Student: The target is a DUF2059 domain-containing protein from Brevundimonas, and its site is almost entirely helical.

Its sequence is: MEALITAQLNQLEGSGQHRREADWMRANAPRMLTAMTERMLADLAPRYAAIYTTEELEAQIAFFDSPIGRRISTKSVQLGMASQEVMTDSLQSFVTELATKYCAQFDCEANAGQAAAKPQRR

The starting minibinder, 86 residues long, is: DEEFEELVEFLKEKDPGGFAVEALETFAEKRKRIDEDDDDDDLPPEEKAEKLAKKVILRGMPYAAIVAIRRAFSLASLEIARARSS

Predicted complex (target, then binder):
């Protein structure tokens, strides 16, 4: 199904019929990203300041500003994108296995009409 | 700088809609503004610590946020498609 998502994005970019929708996204999405960024900073900065000392914050800045820190940081985006698919598949498999084994043990269809888990084995 | 340009080329290949590059540039602009702000000597200690924290966040968070933003955009596109088929 990734083809439908790609086709919709390409329609927004290339379709003359959806040119107004693509123009809307280009005009508005940057502003929405800026607002999200400001909210994230306001929410996270007090937590960083409460968790890290000034010395630790300064060490982090020095790391990110160093040549090797910049290389590590840019590579983390590439790795993050590559590993996001792996993590999603792994978590889906984990949830499926957990739910399957849990419901085999506790018979989830029998419990759908009841408020409490009654049987321990199935 | 060279690392930044390499990242931009990578993102253009993986996100042809340009949203990941736009997000990266938005974070970079905010980092530049807070680094150029020189009035932190006037701030109370708590506000100085938060300003320093923002400098850390704007250096590290954009890379993780770009990965998350790409996924959020994909989910938003699905929701828009679902709304259209309703």
């Amino acid at each position: 199904m990734e083809a439908l998502i790609t086709a919709q994005l390409n329609q927004l970019e290339g379709s003359g019929q959806h040119r107004r929708e693509a123009d809307w996204m280009r005009a508005n999405a940057p502003r929405m990203l800026t607002a999200m960024t400001e909210r994230m900073l306001a929410d996270l900065a007090p937590r960083y300041a409460a968790i890290y000392t000034t010395e630790e914050l300064e060490a982090q800045i020095a790391f990110f500003d160093s040549p090797i820190g910049r290389r590590i940081s840019t590579k983390s985006v590439q790795l993050g994108m590559a590993s996001q698919e792996v993590m999603t598949d792994s978590l889906q498999s984990f949830v499926t296995e957990l739910a399957t084994k849990y419901c085999a043990q506790f018979d989830c269809e029998a419990n759908a009409g009841q408020a409490a888990a009654k049987p321990q084995r199935r | 700088d060279e690392e930044f340009e390499e990242l931009v080329e990578f993102l253009k290949e993986k996100d042809p809609g340009g949203f990941a590059v736009e997000a990266l540039e938005t974070f970079a602009e905010k980092r530049k503004r807070i680094d150029e702000d020189d009035d932190d000597d006037d701030l109370p200690p708590e506000e100085k610590a938060e300003k320093l924290a923002k400098k850390v966040i704007l250096r590290g968070m954009p890379y993780a946020a770009i990965v998350a933003i790409r996924r959020a955009f994909s989910l938003a596109s699905l929701e828009i498609a679902r709304a259209r088929s309703s």

How do they meet?

Tutor: Binder helix 3 lays V56 and I57 against a hydrophobic patch that includes target L41, L44, Y48, L57 and I61. Helix 1 meets target T74, V77 and M81, while helix 2 runs along the target from M25 to E38. All structures and binding outcomes here are computed predictions, not measurements.

Student: With that design as the baseline, does T26→V make it a better binder?

Tutor: No, it's predicted to be no different. Valine swaps threonine's hydroxyl for a methyl, stays against target T34 and adds L33, to no evident benefit. A mutant becomes the baseline only if it improves on it, so this one is set aside.

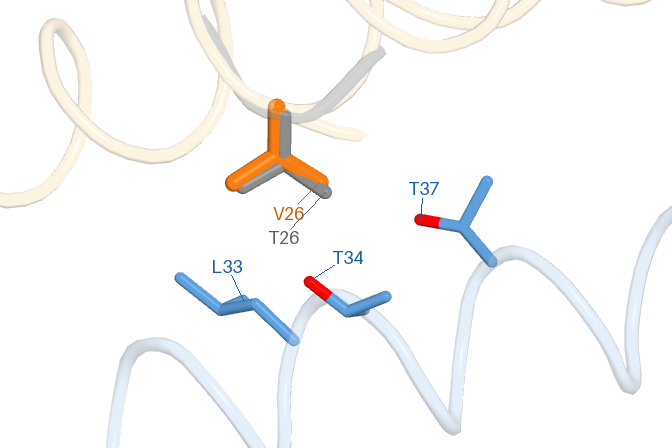
T26→V near target L33, T34 and T37, with the old side chain gray, the new one orange and target residues blue. Dashes in these pictures mark polar contacts in a single prediction; the text follows the consensus of the predictions, so the two can differ.

Student: What happens to affinity when L11→F/E50→A/A53→G/L78→R is introduced?

Tutor: Predicted affinity holds steady. The larger F11 settles against target V77, but trimming binder positions 50 and 53 loosens their hold around target A45, and R78 only grazes target Q92. Gains and losses may cancel.

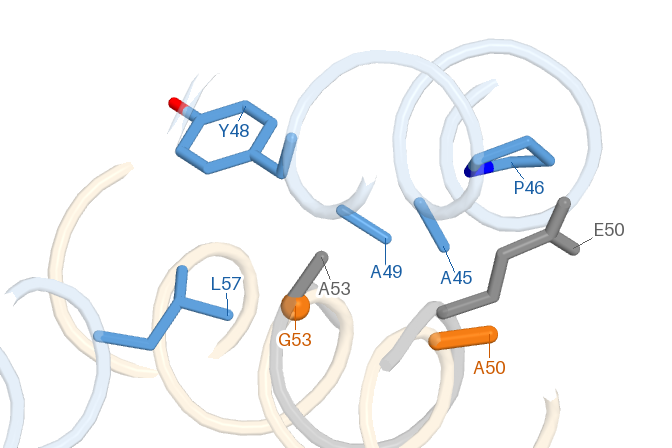
A53→G and E50→A near target A45, P46, Y48 and L57.

Student: Tell me what E22→D does to affinity.

Tutor: It leaves it unchanged in the prediction. The shorter acid gives up target P30 and hydrogen-bonds to the backbone of target M1, apparently an even trade.

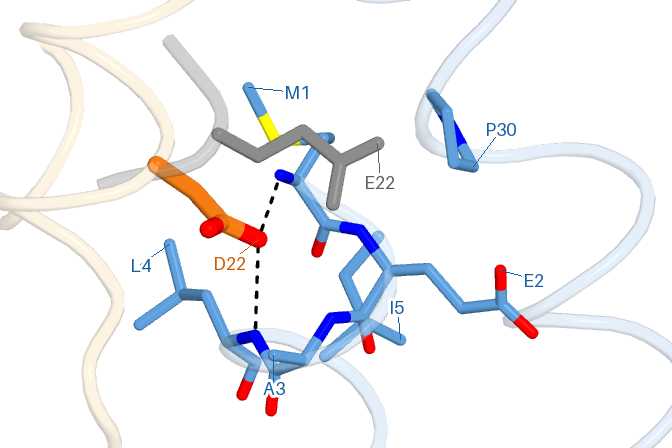
E22→D with target M1, E2 and P30.

Student: What is the net effect on binding when the baseline is altered to give A53→K/I80→L?

Tutor: A large predicted loss. Binder A53 sits against target A45, while I80 has no steady partner. The mutant cannot be placed reliably on the target, so its contacts are unknown. A long, charged lysine plausibly fails to fit where alanine and glycine do, though the two replacements aren't separated.

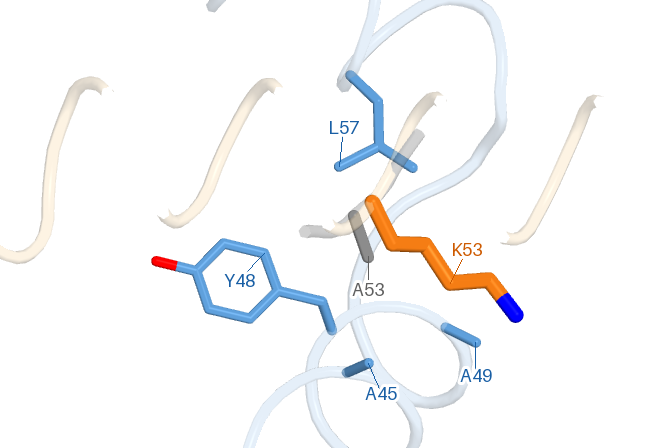
A53→K with target A45, Y48, A49 and L57.

Student: Is F10→N/E22→F/Y63→F/F73→M harmful or helpful?

Tutor: Neither, going by the prediction. N10 loses the phenylalanine's packing against target Q78 and M81, while F22 and M73 both reach target L33. The binder shifts, and its ring at 63 moves from target S73, T74 and V77 to G80. New hydrophobic contacts may offset those lost.

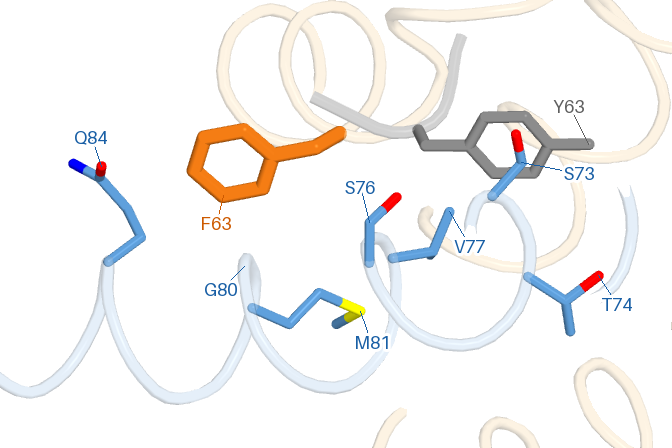
Y63→F among target S73, T74, V77 and G80.

Student: Does K54→M make this a better binder?

Tutor: No, modelled binding is no different. Methionine keeps target L41 but lets go of A45, and binder F27 takes over from I57 against that leucine. The lysine's charge seems dispensable.

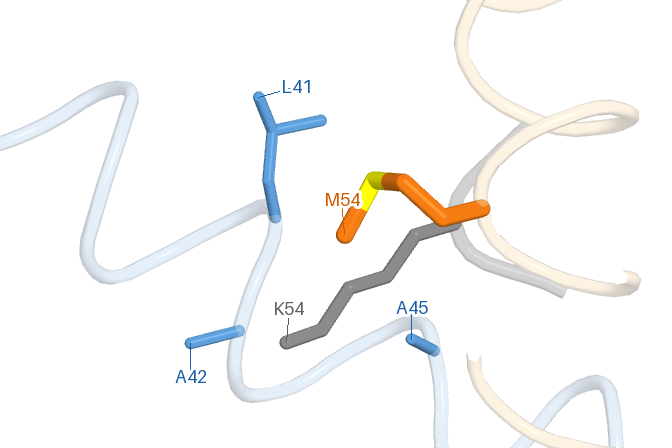
K54→M beside target L41, A42 and A45.

Student: What happens to affinity with F73→I?

Tutor: It is expected to hold steady. Neither side chain makes a lasting contact with the target, and binder I69 slips off target L33 at no apparent cost.

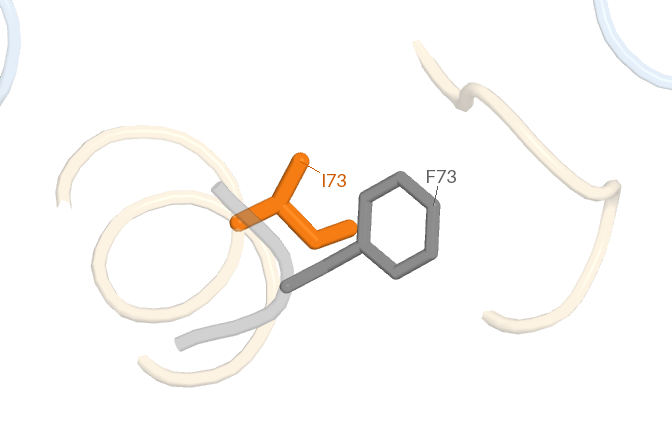
F73→I, with the old binder laid onto the new pose and no target residue close enough to draw.

Student: Tell me what E3→K/L52→H/L58→F/I69→V does to affinity.

Tutor: It lowers predicted affinity. H52 hydrogen-bonds to target E58 but loses the leucine's contacts with target T54 and I61. F58 leaves target L41, the shorter V69 pulls back from target L33 and M36, and K3 loses target T74. Thinner hydrophobic packing is a likely cause, though no one replacement can be blamed.

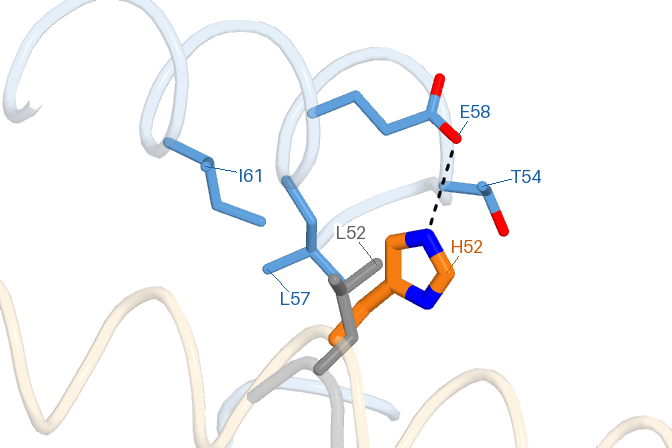
L52→H among target T54, L57, E58 and I61.

Student: What is the net effect of altering the baseline with I69→L/F73→Y?

Tutor: No net effect is predicted. L69 keeps target L33 but loses M36, while Y73 reaches target M25, which the phenylalanine does not. One change may balance the other.

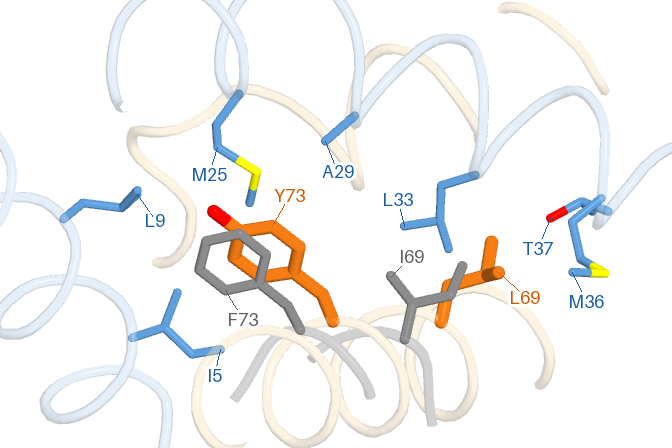
F73→Y and I69→L near target M25, A29, L33 and M36.

Student: Is G17→R/E50→Y/G60→I/Y63→T harmful or helpful?

Tutor: Apparently neither, as modelled. I60 rests on target F64, which glycine only brushes, and T63 keeps target V77 while trading S73 and T74 for S76. Y50 has the same partners as the glutamate, and R17 finds none. The starting design is still the baseline.

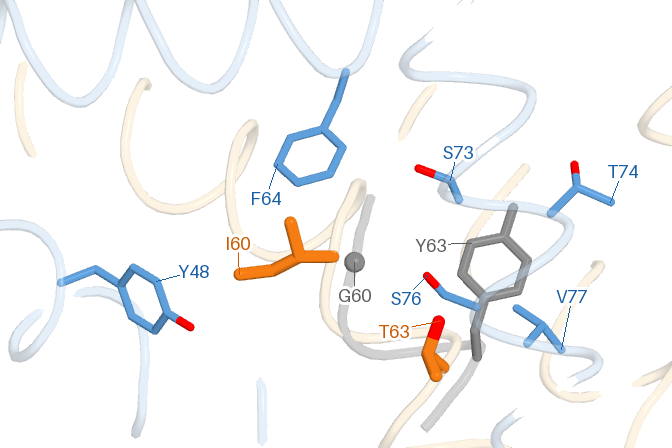
Y63→T and G60→I near target F64, S73, S76 and V77.

Student: Does F10→W/Y63→G make this a better binder?

Tutor: Yes, it is predicted to, and this mutant becomes the baseline. W10 offers a broader ring to the same target residues, Q78 and M81. G63 gives up most of the tyrosine's contacts, but binder R59 gains a backbone hydrogen bond with target S73, and binder M61 reaches target L44 and Y48. Removing bulk may let helix 3 seat better, although either replacement could be responsible.

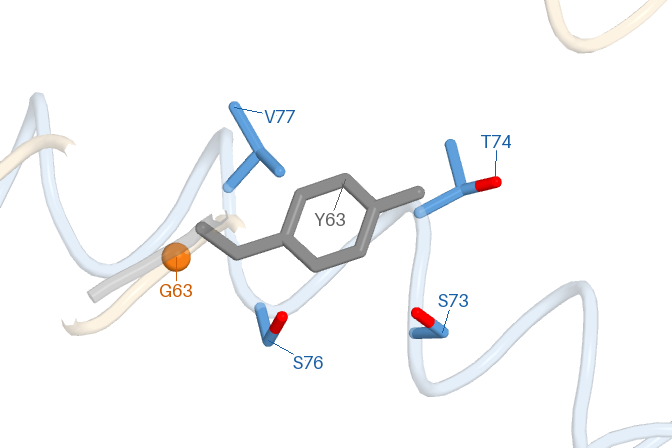
Y63→G opposite target S73, T74, S76 and V77.

Student: What happens to affinity when T26→V/V67→P/A68→M/R84→P is introduced?

Tutor: Predicted affinity rises, and all four join the baseline. Where V67 meets only target G80, P67 adds M81 and Q84, with a backbone hydrogen bond to the latter. V26 fits more closely than threonine against target L33 and T37, M68 skims target Q84, and P84 forfeits a salt bridge to target E21. Proline's compact ring may suit the surface by the target's glycine, but the credit belongs to the group.

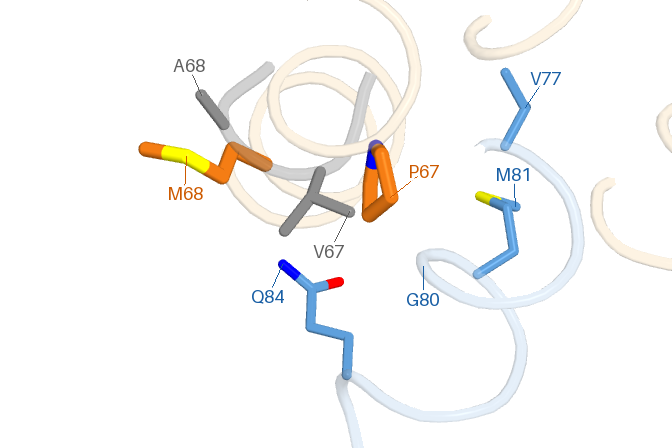
V67→P and A68→M near target G80, M81 and Q84.

Student: Tell me what D15→I/F19→W does to affinity.

Tutor: It lowers it, by prediction. I15 gains packing against target M81, but binder L11 loses target V77 and M81. W19 also loses the phenylalanine's hold on target L9 and A29. Perhaps tryptophan is too bulky there, or the isoleucine displaces a useful neighbour.

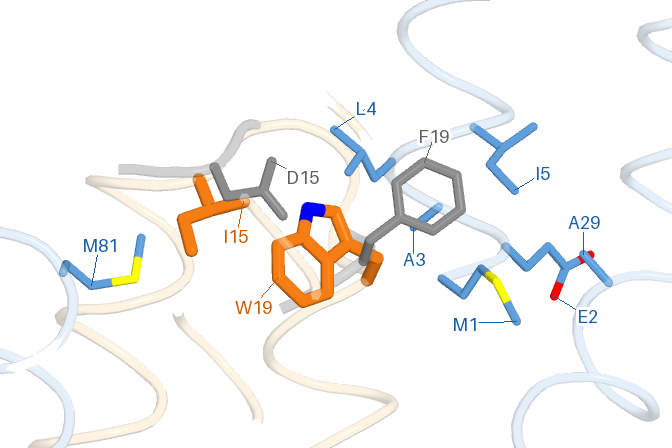
F19→W and D15→I with target I5, A29 and M81.

Student: What is the net effect when the baseline takes F73→Y alone?

Tutor: A net gain in predicted binding, so it is carried forward. In this baseline F73 already touches target A29 and L33. Tyrosine, longer by a hydroxyl, lies against target M25 and A29, while binder F19 picks up target L33 and binder L75 meets target I5. The same replacement is neutral alongside I69→L in the starting design, so its value seems to depend on its surroundings.

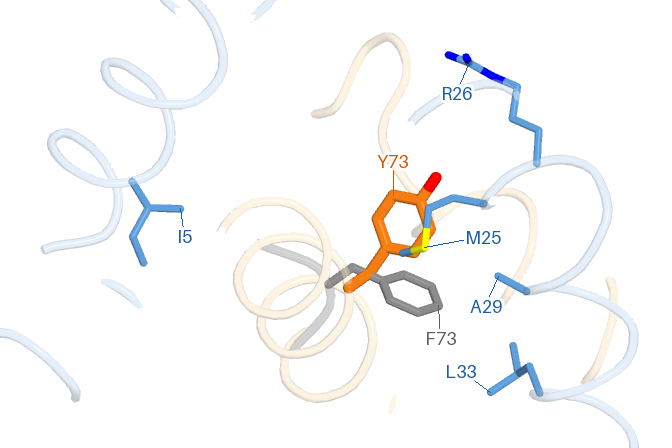
F73→Y among target I5, M25, A29 and L33.

Student: Is E3→Y harmful or helpful?

Tutor: Neither, the prediction suggests. A salt bridge to target R70 gives way to a ring resting against target R71, so that charge pair appears replaceable. The baseline keeps E3.

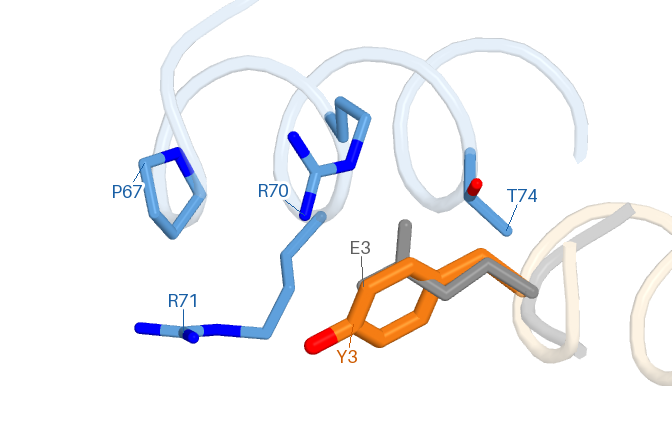
E3→Y near target R70, R71 and T74.

Student: Does W10→R make this a better binder?

Tutor: No, a far worse one in the prediction. Arginine keeps target Q78 but loses M81, whose nonpolar side chain suits an aromatic partner. Farther off, binder F19 loses target A29 and L33, and binder L75 loses target I5. Since asparagine at 10 is tolerated in an earlier combination, the damage may reflect the new charge or this baseline's reliance on the ring.

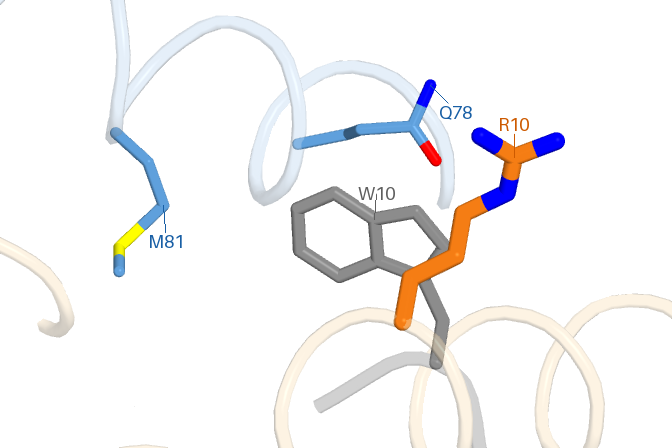
W10→R beside target Q78 and M81.

Student: What happens to affinity with I66→H/L75→G?

Tutor: Computed affinity falls steeply. H66 abandons the isoleucine's packing against target V77 for a hydrogen bond to target T37, and G75 has no side chain to reach target I5. Losing both hydrophobic contacts probably matters, and glycine may also loosen the helix, but their shares are unknown.

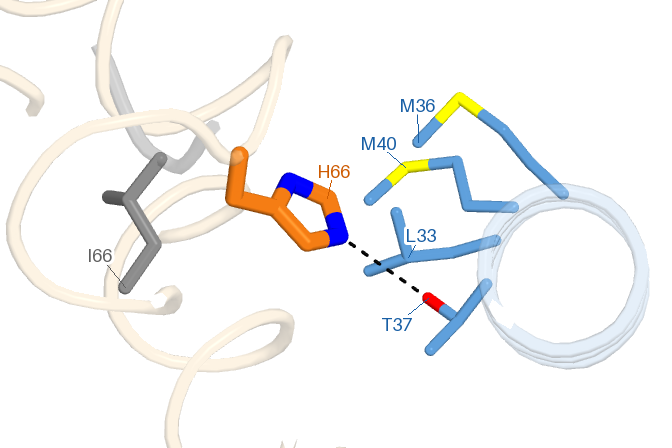
I66→H near target L33, M36, T37 and M40, with the old binder laid onto the new pose.

Student: Tell me what L11→V/K14→V/V26→F/G60→I does to affinity.

Tutor: It is predicted to lower it. V11 largely withdraws from target V77 and M81, although V14 reaches that methionine and I60 meets target Y48 and F64. F26 moves from target L33 to T34 and T37, both of which binder K30 loses. The shortened residue 11 or crowding at 26 may outweigh the additions.

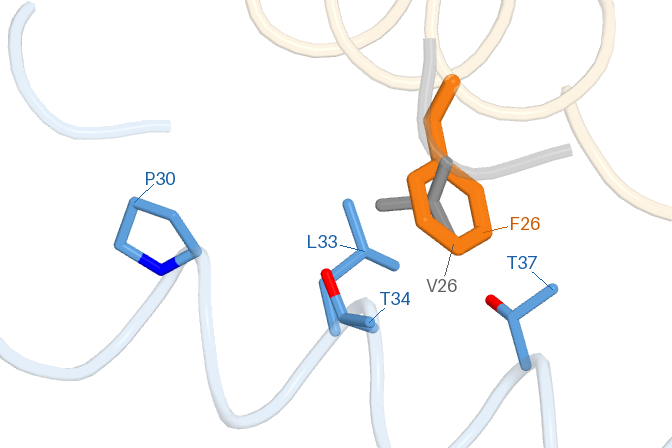
V26→F near target L33, T34 and T37.

Student: What is the net effect of altering the baseline with P62→S/G63→Q/M68→L/R71→Y?

Tutor: A net loss in modelled binding. Y71 keeps target Q84 and T88 but cannot form the arginine's salt bridge to target E2. Q63 puts bulk against target S76, S62 and L68 lose faint contacts, and binder P67 no longer packs against target Q84. The lost charge pair and the added bulk are both plausible causes.

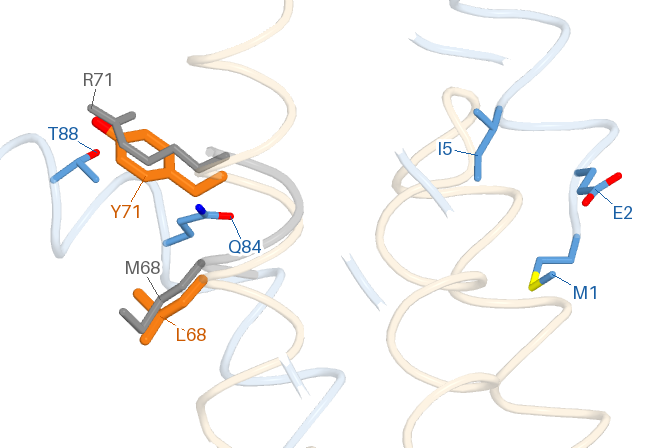
R71→Y and M68→L near target E2, Q84 and T88.

Student: Which design comes out best overall?

Tutor: The one carrying F10→W/T26→V/Y63→G/V67→P/A68→M/F73→Y/R84→P. It is predicted to bind far better than the start, with a confidently modelled interface.

Its sequence is: DEEFEELVEWLKEKDPGGFAVEALEVFAEKRKRIDEDDDDDDLPPEEKAEKLAKKVILRGMPGAAIPMIRRAYSLASLEIARAPSS

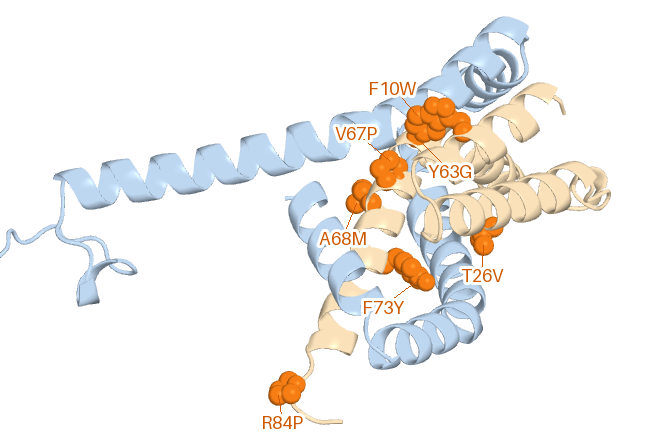
The whole final complex, with the target pale blue, the binder pale orange and side chains that differ from the start as orange spheres.

Student: So what does this target want from a binder?

Tutor: The predictions favor closely fitted, mostly hydrophobic contact across several target helices. Binder L52, A53, V56, I57 and L58 cover the patch around target L41, A45, Y48 and L57. Binder L7, W10, L11, I66 and P67 cover the stretch around target V77 and M81. Binder F19, V26, I69 and Y73 share target M25, A29 and L33, and L75 reaches target I5. Salt bridges join binder K30 to target E38, R59 to target D65, and R71 to target E2.

The clearest preferences, from single replacements, are tryptophan over arginine at binder position 10 and, in the improved setting, tyrosine over phenylalanine at 73. Glycine at 63, proline at 67 and valine at 26 are favored only as parts of groups, while positions 3, 22, 50 and 54 tolerate some change.

The predictions argue against arginine at 10 and, less directly, against lysine at 53, bulkier rings at 19 or 26, shorter side chains at 11 or 75, and losing the charge at 71. They also disfavor both mutants in which histidine, at 52 or 66, trades hydrophobic packing for a hydrogen bond.